# Shaping a minibinder against a DUF4365 protein

The surface covered by the binder was a largely helical face of a DUF4365 domain-containing protein from Bacteroidota. Segments from both ends of the target chain met there, mixing aromatic and aliphatic side chains with charged ones.

Target sequence: MKPKYNYHYNMIKGRVAEAIIKELFQVNGYRVYDYGMERTLPQAIENGKNLKDEMAYRVRNMPDFLVQDIKSGVLNYVEVKYRVKGSFTLKDIENNPYETTCFIIVSKENIQWISFAELTEGKILPASNEKNIENNTKFHLKNELISEYKAYAKAFFEGVK

Starting minibinder, 63 residues: MTRRERRRAREARYFEDLFVIAGLYLAGPPRIAERLRAAFPGKTPDEAVDELFRQYDEWEARQ

Backbone model:
Amino acid sequence: MKPKYNYHYNMIKGRVAEAIIKELFQVNGYRVYDYGMERTLPQAIENGKNLKDEMAYRVRNMPDFLVQDIKSGVLNYVEVKYRVKGSFTLKDIENNPYETTCFIIVSKENIQWISFAELTEGKILPASNEKNIENNTKFHLKNELISEYKAYAKAFFEGVK
Amino acid sequence: MTRRERRRAREARYFEDLFVIAGLYLAGPPRIAERLRAAFPGKTPDEAVDELFRQYDEWEARQ
């Protein structure tokens, strides 16, 4: 990593985490749609006061991606978070209307998985290696590719905080 | 939001998108080199990263 760019990387670390996970799904044969596309939000559409509040609420919580299994056509919401430390719990998704979302938590040491349903059942991601993405029950991701993309995350995030 | 502010926001997103591609290239995914090269025709991926940050620094200084 070139040190002169560390400032720029700190500004985009969450976006890089999203891109790493998008590539991981793509190399595993999934189609990935960018769902939280602010450029497609109708800037010219003026909704009533209540509709504007609901639109802002839903836009604010839009998952990063829709991930599609090509064979079955099944779509899943996926949200990617970059995390330095701390647990991921139900509080982190308070008031989120996308109740079928799968959360993927990227750090420099690991890529972890937890679903919205698991969080509402009281499960958490502690600050440990528990709930590694290799153990996910929704997507078929090859272990060698998971290891490769963990290494890309480590290479990038070693230079950011 | 004024027209000038909207233009600045579009330009900032353009740079942010390319920074993400550049960051991935430097981290090592092999497919990203093609995306970076496509954004900067006639440059190697390393040259493209340097040019991107040069263009950004010039753009930022004019804001």

All structures were computed, and every verdict on binding came from a prediction about the interface rather than a measurement. Each step was compared with the parent sequence, the best design up to that point. Residues belong to the binder unless marked as the target's.

## Helix 1, the adjoining loop and helix 3

The first step, L24E/P29E, was predicted to impair binding. It put acidic side chains in helix 1 and the following loop. Neither design could be placed reliably on the target, so contacts offered no explanation, and the starting sequence was kept.

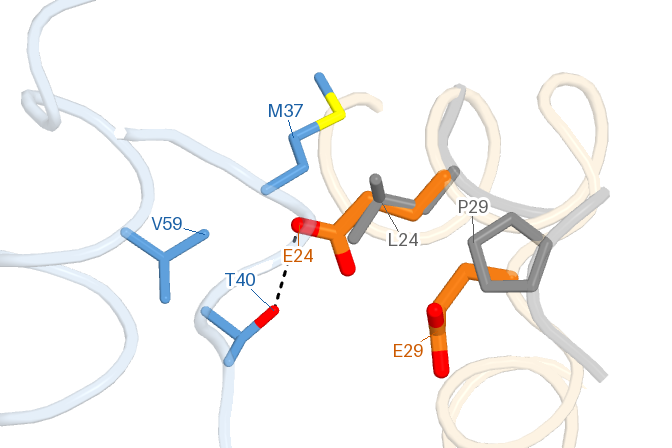
L24E/P29E near target M37, T40 and V59, with the old binder overlaid on the new pose, old side chains in gray, new ones in orange and target residues in blue. Dashes in these pictures mark polar contacts in a single prediction; the text follows the consensus of the predictions, so the two can differ.

With D50N/Y56I, both in helix 3, predicted affinity was also lower. The binding mode remained uncertain, leaving the cause unknown, and the pair was discarded.

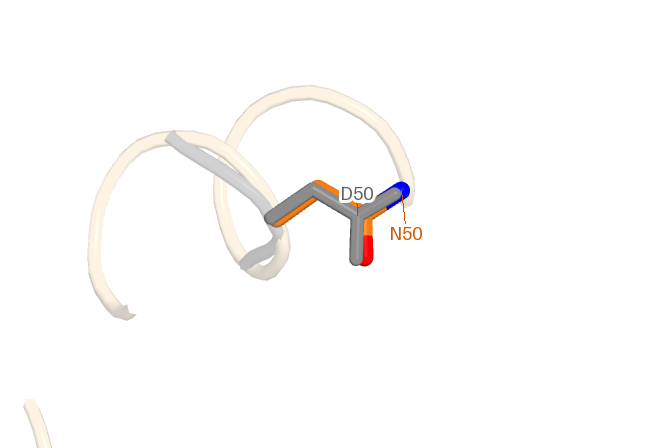
D50N, with the old binder overlaid on the new pose.

P29M strengthened the modelled interaction and gave a new parent sequence. The binder now adopted a well-defined position, with M29 in the loop lying against target E23, Y149 and Y152. A flexible, nonpolar methionine can fit against tyrosine rings, although releasing the backbone from proline may also have helped.

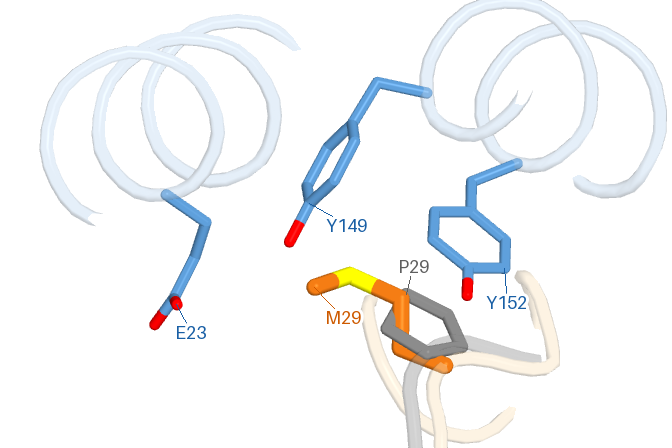
P29M beside target E23, Y149 and Y152.

## Helix 1 and the target's nonpolar face

V20W, in helix 1, lowered predicted affinity. Valine had touched target R15, whereas tryptophan also reached target I12 and A19. The binder shifted, and the salt bridge to target R15 passed from E16 to D17. The large ring may have gained its contacts by displacing the helix.

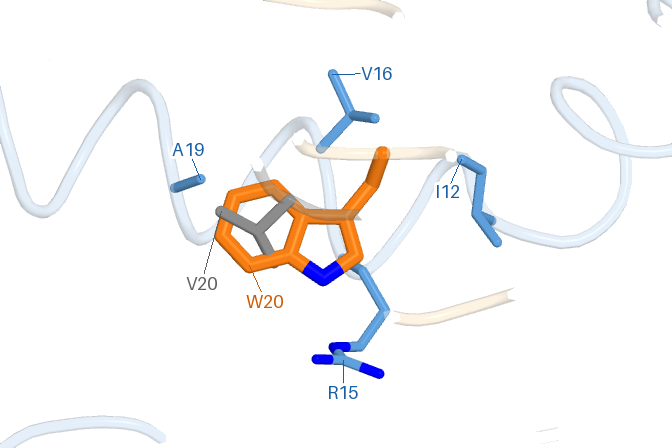
V20W among target I12, R15, V16 and A19.

M29Y/P30I/Y56D/E60L was predicted to be severely damaging. In the parent sequence, M29 and P30 both rested on target Y152, Y56 met target M11, and E60 grazed target Y7. The variant had no dependable placement, and the loop mutations could not be separated from those in helix 3.

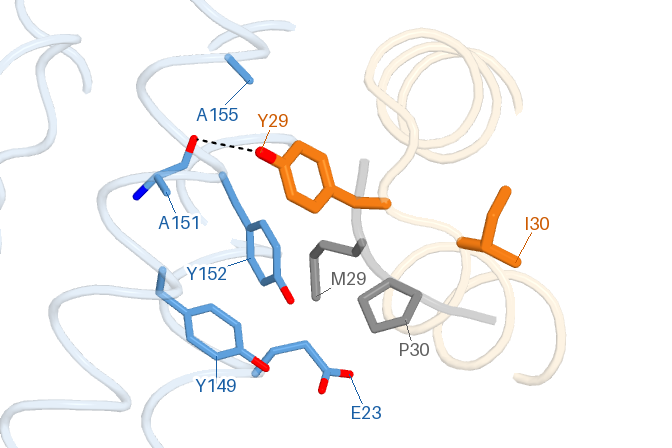
M29Y/P30I near target E23, Y149 and Y152.

V20A weakened the modelled interaction. Alanine kept the contact with target R15 and added target V16, but the binder moved, taking L26 away from target Y9 and F156, and A27 away from target Y152. Since both larger and smaller residues shifted the binder, valine's intermediate size probably helped seat the helix.

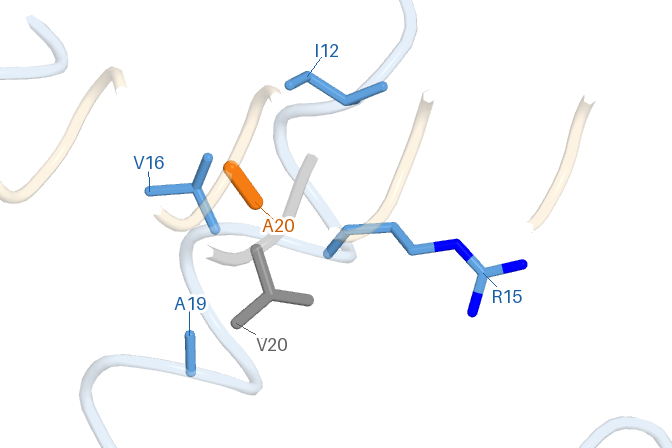
V20A among target I12, R15, V16 and A19.

By the model, D17W/A27W was far less likely to bind. D17 had formed a salt bridge with target R39, and A27 had sat against target Y152. No clear binding mode survived, perhaps because of the lost charge, crowding by the large rings, or both.

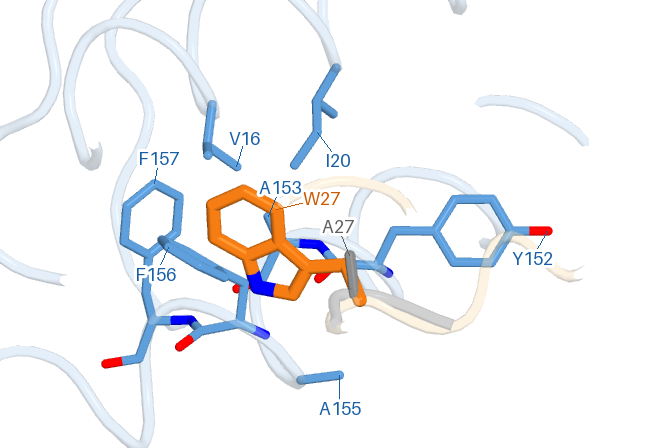
A27W overlaid on the parent pose, near target I20, Y152 and F156.

L26P/M29S was predicted to impair binding. Residue 26 exchanged target Y9 and F156 for target M1, while the short serine at 29 retained only target Y152. Proline may have distorted the end of helix 1, and serine offered little nonpolar surface, but neither was tested alone. The P29M design remained the parent sequence.

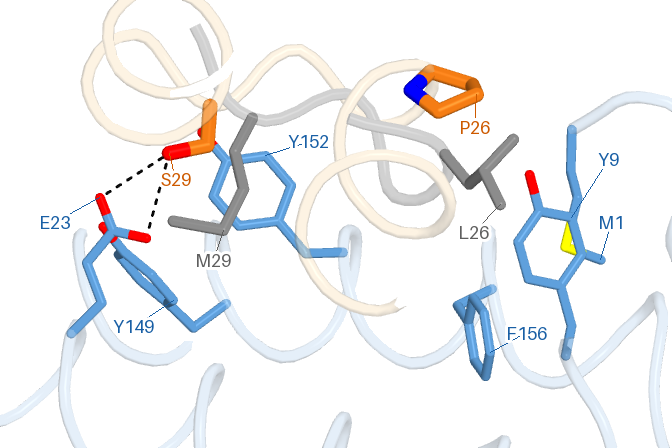
L26P/M29S with target M1, Y9, E23, Y149, Y152 and F156.

## The contact faces of helices 1 and 3

Predicted affinity fell sharply with D17Q/G23I/G28Y/F53M. F53 in helix 3 had nestled among the rings of target Y5, H8 and Y9, and both glycines had lain at the edge of contact with the target. Losing that aromatic side chain, enlarging the glycines or removing the charge of D17 could each explain why the variant found no reliable position.

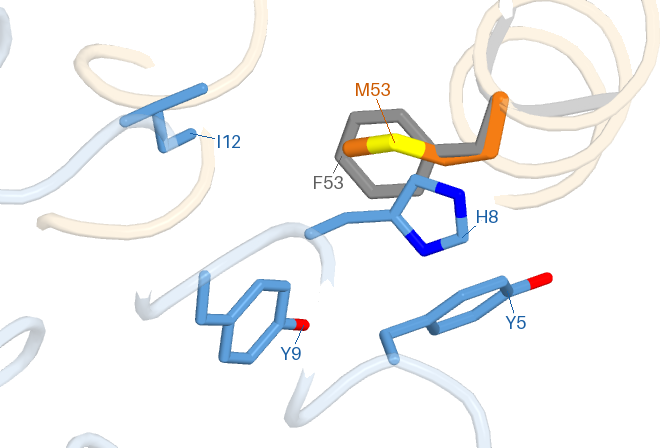
F53M overlaid on the parent pose, beside target Y5, H8, Y9 and I12.

E5F/V20I/L24A/F53I made the modelled interaction weaker. E5 had no lasting contact, but V20 had met target R15, L24 target A19, and F53 the rings around target H8. With these nonpolar contacts altered together, the placement became uncertain and no single cause could be assigned.

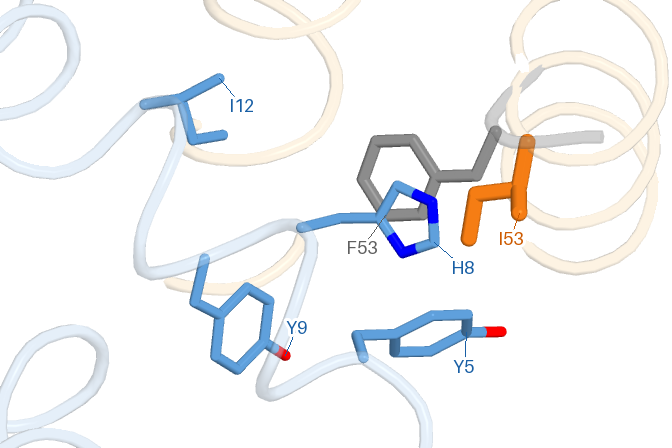
F53I beside target Y5, H8, Y9 and I12.

E16A/A27L/P30L/E60M was predicted to impair binding greatly. It removed the carboxylate that paired with target R15, changed two residues resting on target Y152 and replaced the marginal E60. The resulting complex was too uncertain to interpret, though a lost salt bridge and crowding were both plausible.

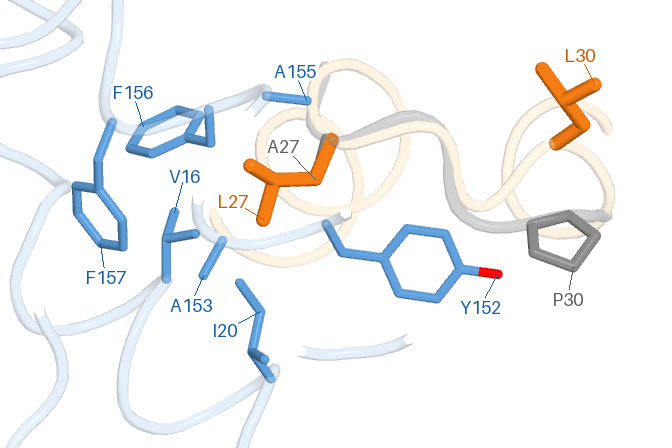
A27L/P30L overlaid on the parent pose, near target Y152, A155 and F156.

For A27M/D50Y, predicted affinity was much lower. D50 had hydrogen-bonded to target Y5, and the variant lacked a trustworthy binding mode. Tryptophan, leucine and methionine at 27 had now all accompanied large losses, suggesting limited room beside target Y152, although each came with other mutations.

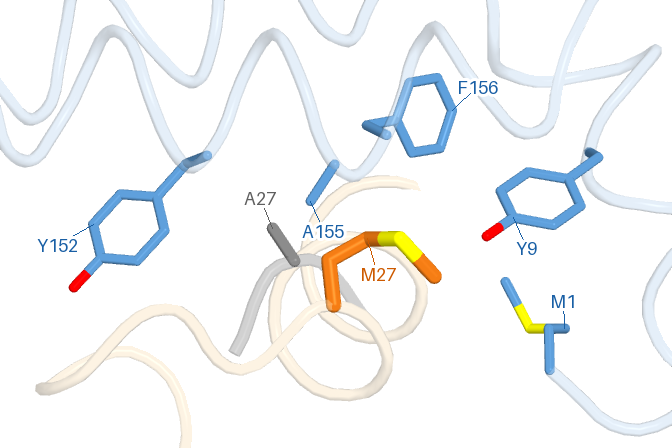
A27M near target Y152, A155 and F156.

L24F/D50N also left the modelled interaction far weaker. The parent's contacts, L24 with target A19 and D50 with target Y5, gave way to an unresolved interface. Phenylalanine may have been too bulky, or asparagine a poor substitute for the charged aspartate.

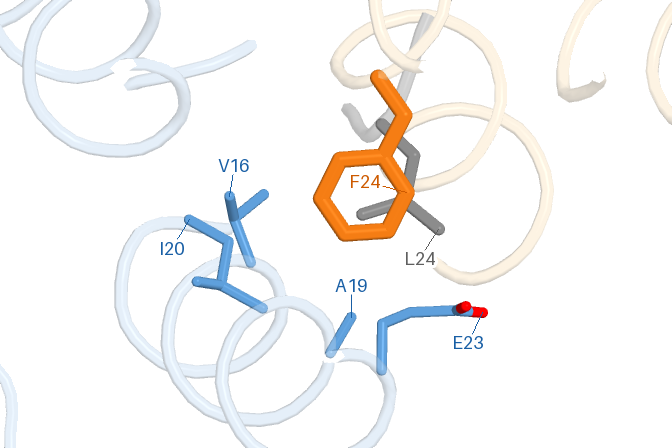
L24F beside target V16, A19, I20 and E23.

## The polar edges and the surface around target Y9

R13I/E16Q/D17E/M29I was predicted to be tolerated, with essentially no change, and was not carried forward. Residue 13 made no lasting contact in either form. Q16 replaced the salt bridge to target R15 with a hydrogen bond, E17 only brushed target R15 and R39, and I29 kept target Y152 alone. These salt bridges and the full reach of methionine therefore seemed dispensable, at least in this combination.

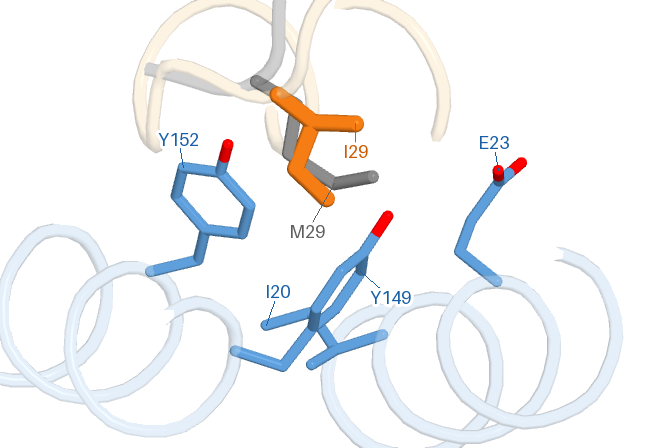
M29I near target I20, E23, Y149 and Y152.

L26E/D57E made the modelled interaction much stronger, and both mutations entered the parent sequence. Leucine had lain against target Y9 and F156. In a shifted complex, E26 contacted target M1, K2 and Y9, hydrogen-bonding to the backbone of target K2 and to target Y9. E57 lost the hydrogen bond that D57 had made to target H8. The contacts pointed to E26 as the likelier source of the gain, although this step did not isolate it.

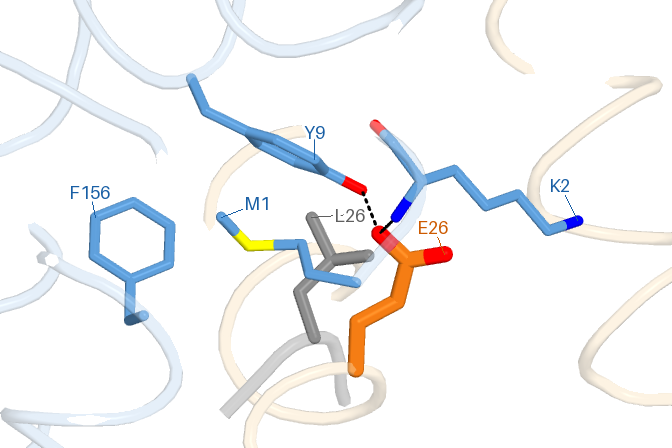
L26E with target M1, K2, Y9 and F156.

G23F/F53L was predicted to be highly damaging. Glycine had only skimmed target Y9 and F156, whereas F23 reached these and target Y5, H8 and I12, entering the site F53 had occupied. L53 touched only target K4 and Y5, and F19, A22 and L24 lost contacts. The new ring apparently could not stand in for F53 without disturbing helix 1.

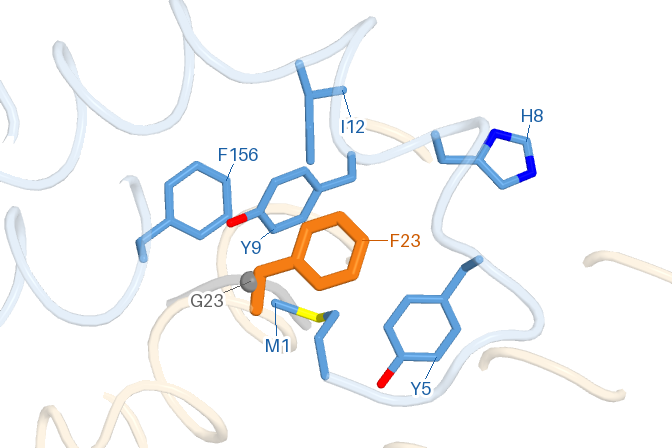
G23F among target Y5, H8, Y9, I12 and F156.

Predicted affinity rose with M1K/F19L/G23A/E60Q, which became the parent sequence. A23 settled against target Y9, V16 and F156, and E16 regained its salt bridge to target R15. Meanwhile, K1 lost the contact with target E46, L19 made only glancing contacts where F19 had met target H8 and I12, and Q60 came just within reach of target H8. Alanine plausibly filled a small gap and steadied the helix, but the gain belonged to the whole set.

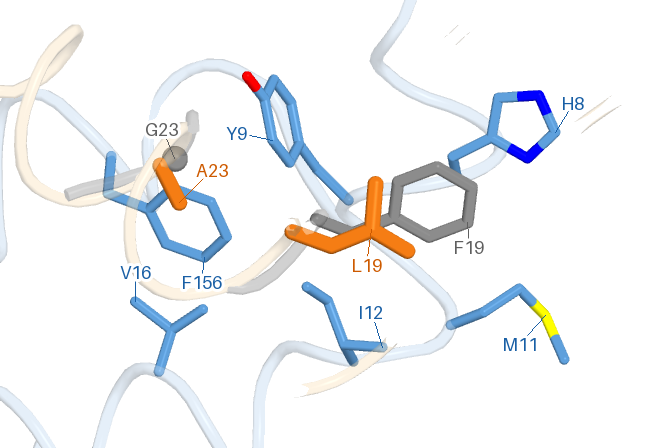
G23A/F19L near target H8, Y9, I12, V16 and F156.

E26R made the design less likely to bind, by the model, and was dropped. Arginine still touched target Y9 but lost glutamate's hydrogen bonds, while D46 and D50 lost their links to target K2. Like leucine and proline, arginine has no side-chain acceptor for those bonds, and its positive charge may also have been unwelcome near the target's amino terminus.

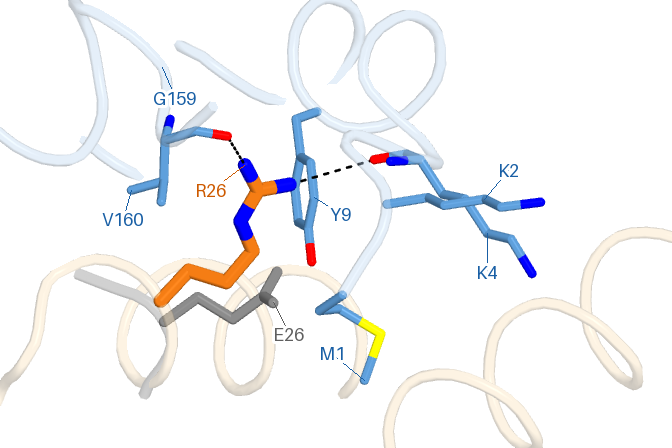
E26R near target M1, K2, K4 and Y9.

## The interface as a whole

The best design combined M1K/F19L/G23A/L26E/P29M/D57E/E60Q. Its modelled interface was well defined, and its predicted affinity was far higher than that of the starting design.

Final sequence: KTRRERRRAREARYFEDLLVIAALYEAGMPRIAERLRAAFPGKTPDEAVDELFRQYEEWQARQ

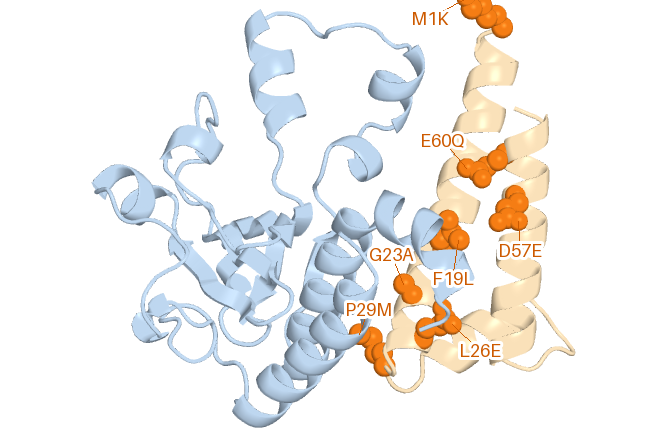
The final complex, with the target in pale blue, the binder in pale orange and side chains that differ from the start as orange spheres.

The predictions favored a closely fitting nonpolar face on helix 1: a medium-sized valine at 20 against target R15 and V16, leucine at 24 against target A19 and I20, and small alanines at 23 and 27 beside the target's aromatic rings. They also favored a nonpolar residue at 29 against target Y152, with methionine retained and isoleucine tolerated in one combination, and phenylalanine at 53 among target Y5, H8 and Y9.

Around this core, the favored polar contacts came from glutamate at 26, bonding to target K2 and Y9, and aspartate at 50, engaging target K2, K4 and Y5. E16 paired with target R15, and R35 with target E23. Single mutations argued against tryptophan or alanine at 20 and arginine at 26. Combined mutations argued, less directly, against bulky residues at 23 and 27, proline at 26, and replacing L24, D50 or F53.